Client: The chemical problem here is a surface of two minds. The target is a SAM domain-containing protein from Clupeocephala, and the site offers greasy patches, such as target F32 and the C46/A59/L63 cluster, set among polar and acidic side chains like Q47, S51, E44 and E56. A binder has to fill the first without stranding the second. The starting nanobody and its target are these, numbered sequentially along each chain as shown.

Target sequence: MADLEINPKNKKQRTQLDDTAPSGLPVDENHFLSGNPAHWSVEEVCQFISSLQGCEDLASQFLSQEIDGQALMLLKEEHLMSTMNIKLGPALKICASINSLKD

Starting nanobody: QVQLQESGGGLVEAGGSLRLSCLGSGLIDSFSIMGWFRQAPGKEREFVASISKPDSFTNYADSVKGRFTISRDNAKNTVYLQMSSLKPEDTAVYYCAGLDYDGRSVWGQGTQVTVSS

Computed backbone of the complex, before any changes:
Amino acid sequence: MADLEINPKNKKQRTQLDDTAPSGLPVDENHFLSGNPAHWSVEEVCQFISSLQGCEDLASQFLSQEIDGQALMLLKEEHLMSTMNIKLGPALKICASINSLKD
Amino acid sequence: QVQLQESGGGLVEAGGSLRLSCLGSGLIDSFSIMGWFRQAPGKEREFVASISKPDSFTNYADSVKGRFTISRDNAKNTVYLQMSSLKPEDTAVYYCAGLDYDGRSVWGQGTQVTVSS
């Protein structure tokens, strides 16, 4: 039973378990990519993309385009497809994953 | 489910070095991101460092940048934390953790690092 590790309502928020992370990571989520996604560094964005099944190999393009959390929150399919040359399928998956962060 | 076991903790003098290891009971390829967290007495657990795959993007807490290096050796099924220039404030229990593709985290039981002044 690992339901505590999957806390989707709070994945963008701070943790509430026994070791709240002062480094901006929520304690009870203990996620590498928790906190406010809009404040992620480019490296954190790259780790996020690497965590998306089927999109792992695309993370280097986010590094080369210097996509940080603020930019990530503004991305749309047209940016991914036209500017970053990402195919429609992965582009839709990435956008869906970005939208789930905005809850 | 892959289990994680840390090793390499101990007592070290300030300014010294220590290498932590995190061994998986099964293939660590099941984790998209692996890394280290630490918890000092009376404090909350904090992020230390992480490494993703396949391109090995790393991230470090500001307090350890330039002193700690995370690395992964898939052939040995192990993630390492090389710690140098250790300070008394690095004293903590260090936990290895992995994030699977379902968003679940797996944690080791922790290894104690004590830095004497």

Consultant: One caution first: every structure and every binding outcome discussed here is computed, and none is measured. In the starting model, binder F57 in CDR2 fills the C46/A59/L63 cluster, CDR1 and CDR2 meet target F32 and Q47, and Y101 in CDR3 covers target S51, Q53 and E56. This start is the first parent sequence, and a mutant replaces it only if it is predicted to be better.

Client: Take I33F, in CDR1. It swaps a branched aliphatic side chain for an aromatic ring. What happens?

Consultant: The I33F mutant ranks worse in the predictions, so the parent sequence stays. In the parent, binder I33 lies against target F32 and Q47. With phenylalanine, the model no longer places the binder with confidence, so there are no new contacts to read. A likely reason is that the larger ring is too bulky for a space that isoleucine fills.

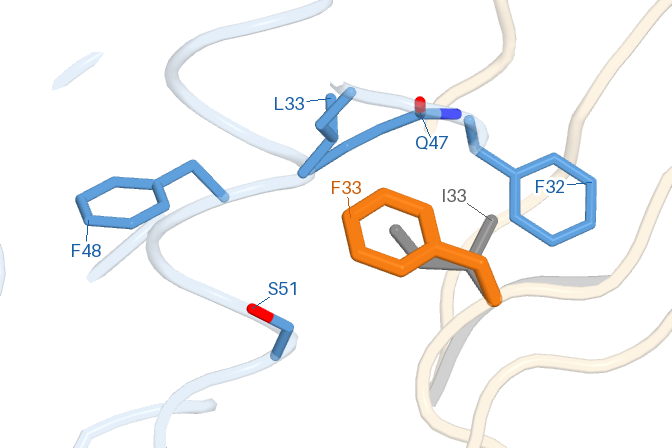
Close-up of I33F laid onto the parent's pose, with the old side chain gray, the new one orange and target residues F32, Q47 and S51 among those in blue. The close-ups each come from a single predicted structure, whose polar contacts are dashed; the discussion ignores those that don't recur across predictions.

Client: And Y101N, in CDR3? That trades a large aromatic side chain for a small polar one.

Consultant: Predicted binding is weaker for this mutant, and Y101 is kept. The tyrosine rests on target S51, Q53 and E56. Asparagine holds no lasting contact with the target, and the whole binder shifts in the model. Asparagine is probably too small to cover the surface that the tyrosine ring covers.

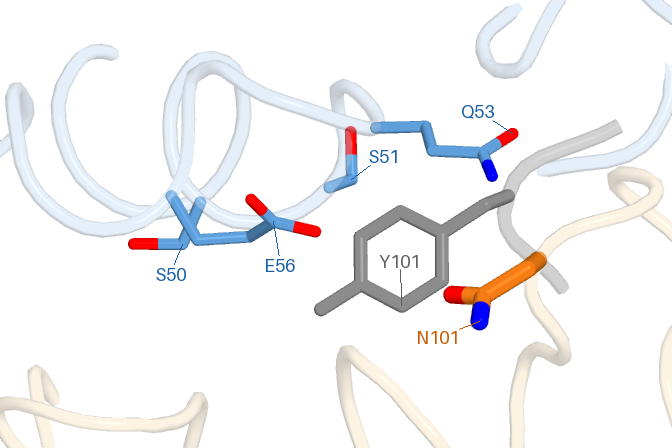
Close-up of Y101N, with target residues S50, S51, Q53 and E56.

Client: What about Y101D at the same position, with a negative charge instead?

Consultant: Y101D is computed to be unfavorable as well, so the parent sequence is unchanged. Again the contacts with target S51, Q53 and E56 disappear and the pose moves. Binder A97 gains a contact with target F32, but that does not make up the predicted loss. Aspartate is small like asparagine, and its charge may add repulsion near the acidic target E56.

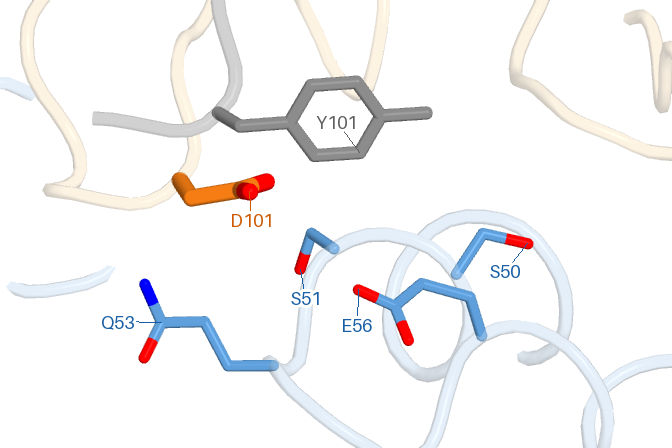
Close-up of Y101D, with target residues S50, S51, Q53 and E56.

Client: Now S50L, in CDR2. It puts a greasy side chain in place of a small hydroxyl, with target F32 not far away.

Consultant: This mutation is predicted to weaken binding by a large margin, and S50 remains. The serine does two jobs in the parent: it touches target F32 and hydrogen-bonds to target Q47. With leucine the model finds no dependable placement. Leucine is bulkier and cannot form that side-chain hydrogen bond, which plausibly outweighs any greasy contact it might offer F32.

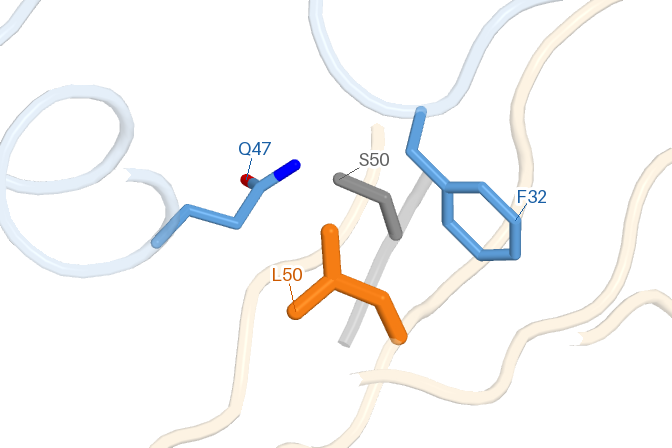
Close-up of S50L, with target residues F32 and Q47.

Client: G103Y, in CDR3, goes from no side chain at all to a large aromatic one with a hydroxyl. How does it fare?

Consultant: Predicted affinity is higher, and G103Y becomes part of the parent sequence. Glycine at 103 has no steady contact with the target. Tyrosine packs against target S51 and hydrogen-bonds to it, while the binder's pose shifts somewhat. The simplest inference is that a side chain able to both pack and hydrogen-bond now works where there was none.

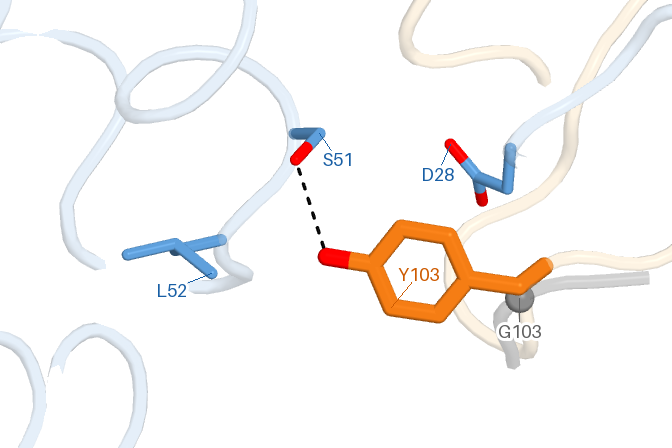
Close-up of G103Y, with target residues D28, S51 and L52.

Client: With Y103 in place, consider G35E, in CDR1: a long, charged side chain where there was only a hydrogen.

Consultant: The G35E mutant ranks far worse in the predictions, so glycine stays. G35 makes only slight contact with target F32 in the parent, yet with glutamate the modelled complex loses its confident arrangement. The likely trouble is bulk and negative charge brought in beside an aromatic residue, where neither is welcome.

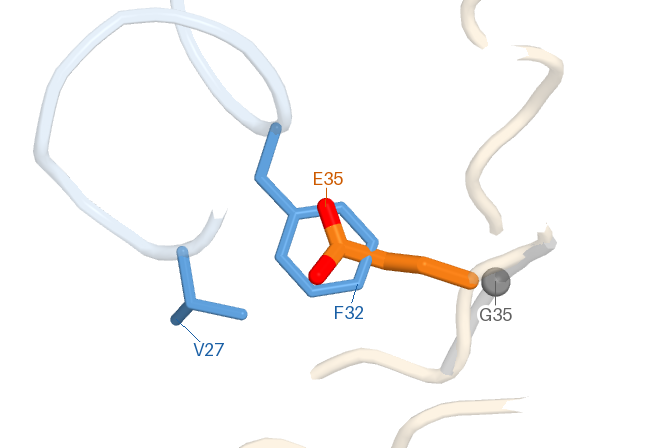
Close-up of G35E laid onto the parent's pose, with target residues V27 and F32.

Client: Back to position 33 for I33L. The two side chains have the same atoms, branched differently.

Consultant: I33L is computed to be favorable, and it joins G103Y in the parent sequence. L33 keeps the contacts I33 had, with target F32 and Q47, while binder S52 loses its packing on Q47. The contacts therefore do not explain the predicted gain. What can be said is that position 33 accepts an aliphatic side chain of this size, whereas the larger phenylalanine ranks worse there.

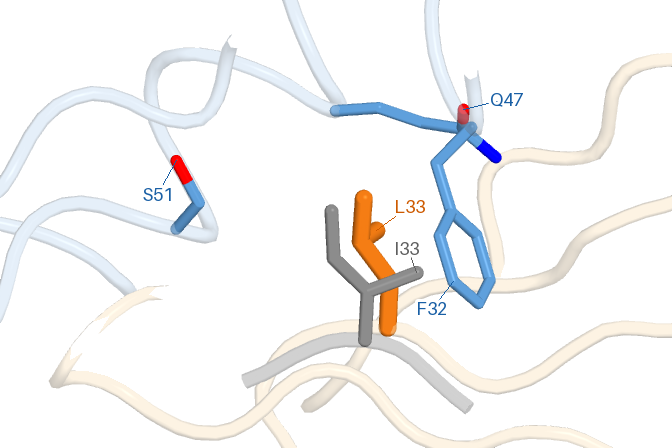
Close-up of I33L, with target residues F32, Q47 and S51.

Client: F57V, in CDR2, keeps the side chain hydrophobic but makes it much smaller. Is that enough?

Consultant: No. Predicted binding is far weaker, and F57 is retained. In the parent, the phenylalanine packs on target C46, A59, S60 and L63, and its backbone hydrogen-bonds to target Q47. With valine, the model gives no trustworthy pose. Valine is greasy but lacks the size to fill the same space, which is the probable reason.

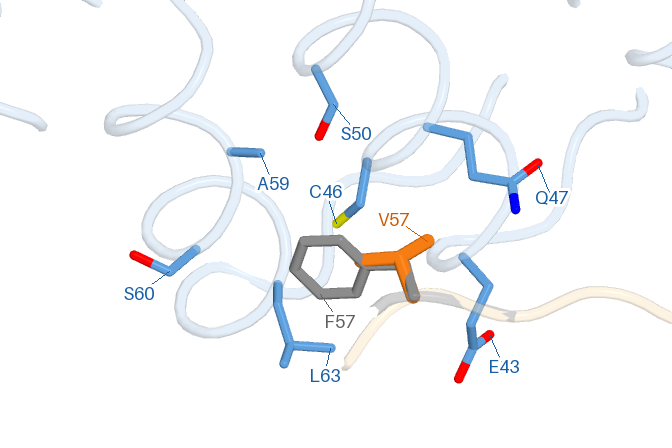
Close-up of F57V laid onto the parent's pose, with target residues E43, C46, Q47, S50, A59, S60 and L63.

Client: Suppose F57V is paired with S32T, a slightly larger hydroxyl residue in CDR1.

Consultant: The double mutant also ranks far worse in the predictions, and neither mutation is carried forward. S32 sits against target S51 in the parent, and F57 fills its greasy cluster; with both changed, no reliable placement emerges. F57V alone already brings a large predicted loss, so the pair says nothing clear about S32T, except that it does not rescue the valine.

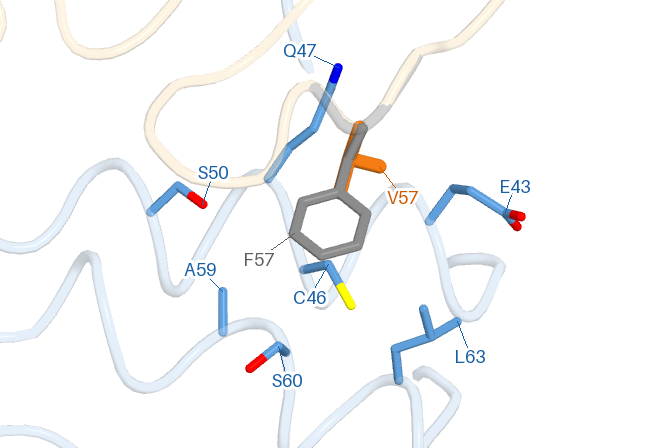
Close-up of F57V from the S32T, F57V mutant, laid onto the parent's pose, with target residues E43, C46, Q47, S50, A59, S60 and L63.

Client: S52A, also in CDR2, only removes a hydroxyl. Does anything change?

Consultant: It is predicted to weaken binding, so S52 stays. The contacts offer little help here: serine grazes target Q47 and S50, and alanine grazes the same two residues. Losing a polar group next to polar neighbors could matter, but the modelled contacts do not show it.

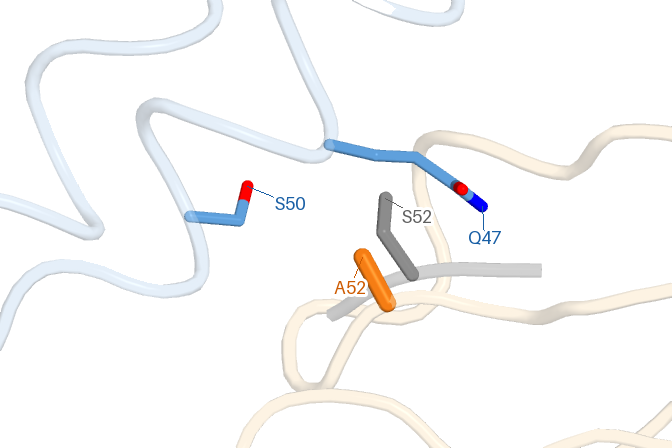
Close-up of S52A, with target residues Q47 and S50.

Client: Next door is I51M, which exchanges a branched aliphatic side chain for a longer, more flexible one.

Consultant: The predictions place this mutant below the parent sequence, with lower predicted affinity, and I51 is kept. Both isoleucine and methionine come only marginally near target Q47. Nothing in the contacts accounts for the difference, so the cause is best left open.

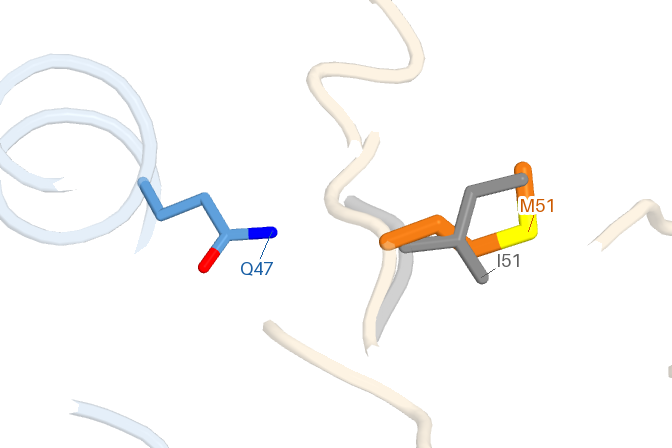
Close-up of I51M, with the old binder laid onto the new pose and target residue Q47.

Client: G98N, in CDR3, adds a polar side chain to another glycine. G103Y did the same with a tyrosine.

Consultant: This one is computed to be strongly unfavorable, and G98 remains. The glycine lies close to target F32 but makes only slight contact. Once asparagine is there, the model loses confidence in how the binder sits. Unlike position 103, this spot probably has little room for a side chain, and a polar one gains nothing from an aromatic neighbor.

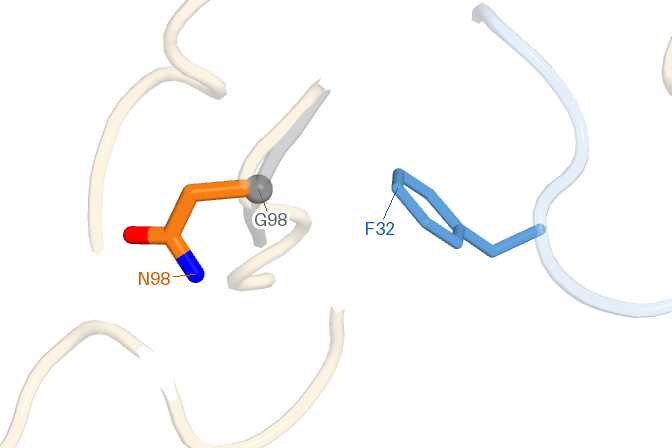
Close-up of G98N laid onto the parent's pose, with target residue F32.

Client: Then F57Q. Glutamine is longer than valine, but polar.

Consultant: Predicted affinity is far lower, and the parent sequence keeps F57. As before, what is at stake is the packing on target C46, A59, S60 and L63, plus the backbone hydrogen bond to Q47, and the model again offers no pose to rely on. Glutamine has more length than valine, but its polar end suits a largely greasy cluster poorly.

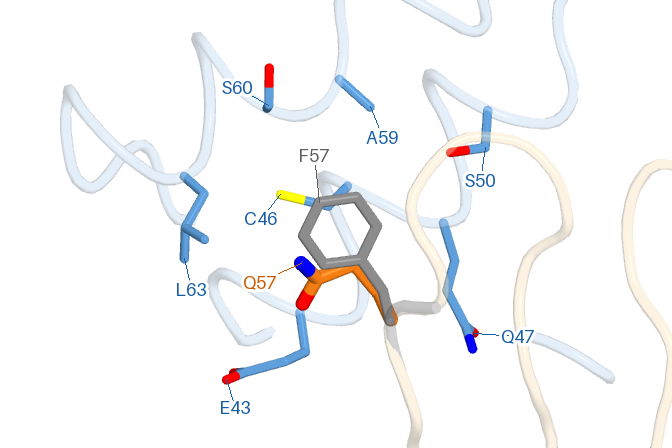
Close-up of F57Q laid onto the parent's pose, with target residues E43, C46, Q47, S50, A59, S60 and L63.

Client: And Y101Q? It is polar like asparagine, with a longer reach.

Consultant: Y101Q ranks far worse in the predictions, so tyrosine stays. In the current parent, Y101 packs on target S51, L52, Q53 and E56 and also hydrogen-bonds to E56. Glutamine keeps no stable contact with the target, and the pose shifts. Extra length does not seem to replace the broad aromatic ring, which fits what asparagine and aspartate show here.

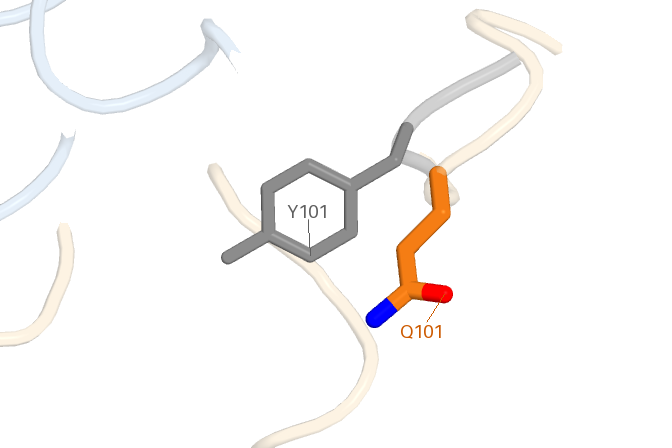
Close-up of Y101Q, with the old binder laid onto the new pose and no target residue close enough to be drawn.

Client: Here is a pair of conservative mutations: K53R in CDR2, which keeps the positive charge, and S105T in CDR3, which keeps the hydroxyl.

Consultant: Together they are predicted to strengthen binding, and both enter the parent sequence. The contact changes are small. R53 still grazes target S50 but no longer reaches E56; T105 grazes F32 as well as N30; and binder Y101 loses its contact with L52. These shifts do not explain the gain, and since the mutations come as a pair, neither can claim it.

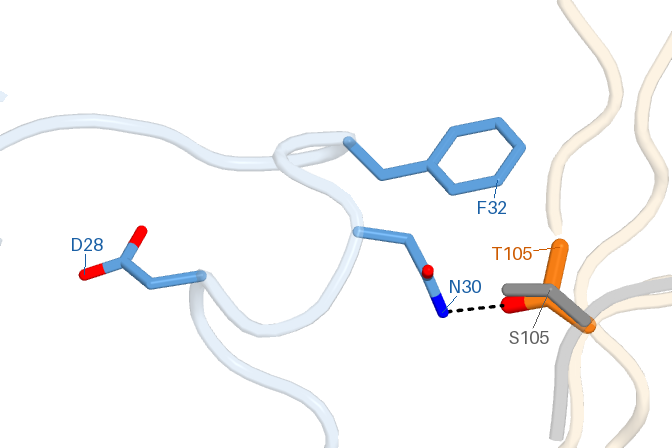
Close-up of S105T from the K53R, S105T mutant, with target residues D28, N30 and F32.

Client: Consider F57I with T58P, both in CDR2: a branched aliphatic for the phenylalanine, and a rigid proline beside it.

Consultant: Predicted binding is much weaker, and neither mutation is kept. F57 has the same contacts as before, while T58 only skims target E43 and Q47. With both changed, the model finds no confident arrangement. Isoleucine is smaller than phenylalanine, as valine is, but proline may also disturb the loop, so the blame cannot be divided.

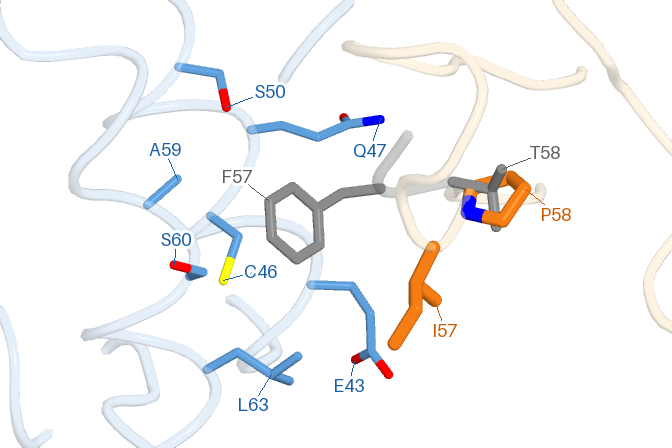
Close-up of F57I and T58P laid onto the parent's pose, with target residues E43, C46, Q47, S50, A59, S60 and L63.

Client: Which sequence do the predictions leave as the best?

Consultant: The overall best is the parent sequence carrying I33L, K53R, G103Y and S105T. It ranks far better than the start in the predictions, with a confidently modelled interface.

Final nanobody: QVQLQESGGGLVEAGGSLRLSCLGSGLIDSFSLMGWFRQAPGKEREFVASISRPDSFTNYADSVKGRFTISRDNAKNTVYLQMSSLKPEDTAVYYCAGLDYDYRTVWGQGTQVTVSS

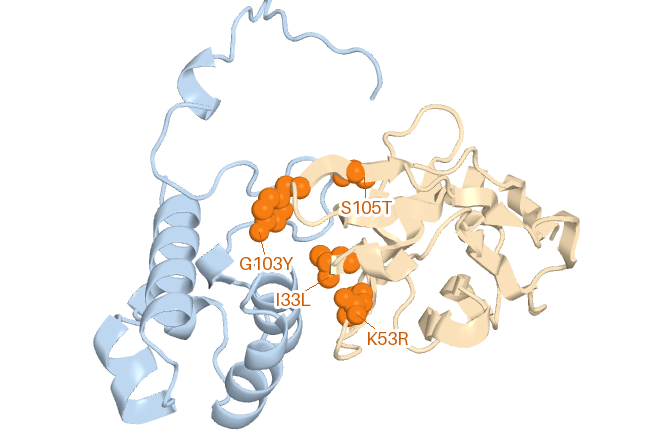
The whole final complex, with the target pale blue, the binder pale orange and the side chains that differ from the start shown as orange spheres.

Client: So what does this target want from a binder?

Consultant: The predictions favor a large aromatic at 57, where phenylalanine fills the C46/A59/S60/L63 cluster. Valine and glutamine each bring a large predicted loss, and isoleucine does no better alongside T58P. They also favor tyrosine at 101, over target S51, Q53 and E56; asparagine, aspartate and glutamine all lose that contact.

At 103, tyrosine is favored over glycine. In the final model it packs on target G24, L25 and P26 and hydrogen-bonds to the backbone of S51. Position 33 suits a mid-sized aliphatic, leucine ahead of isoleucine, against F32 and Q47, and phenylalanine is best avoided.

Position 50 wants a small hydroxyl residue that can touch F32 and hydrogen-bond to Q47, not leucine. Near F32, glycine is favored at 35 and 98, where glutamate and asparagine respectively cost a great deal in the predictions. Serine at 52 and isoleucine at 51 are also worth keeping, though the contacts do not show why. Arginine at 53 and threonine at 105 are favored only as a pair.

In short, the predictions favor filling the greasy cluster with a full-sized aromatic, covering the polar rim with tyrosines, and keeping bulk and charge away from the tight spots around F32.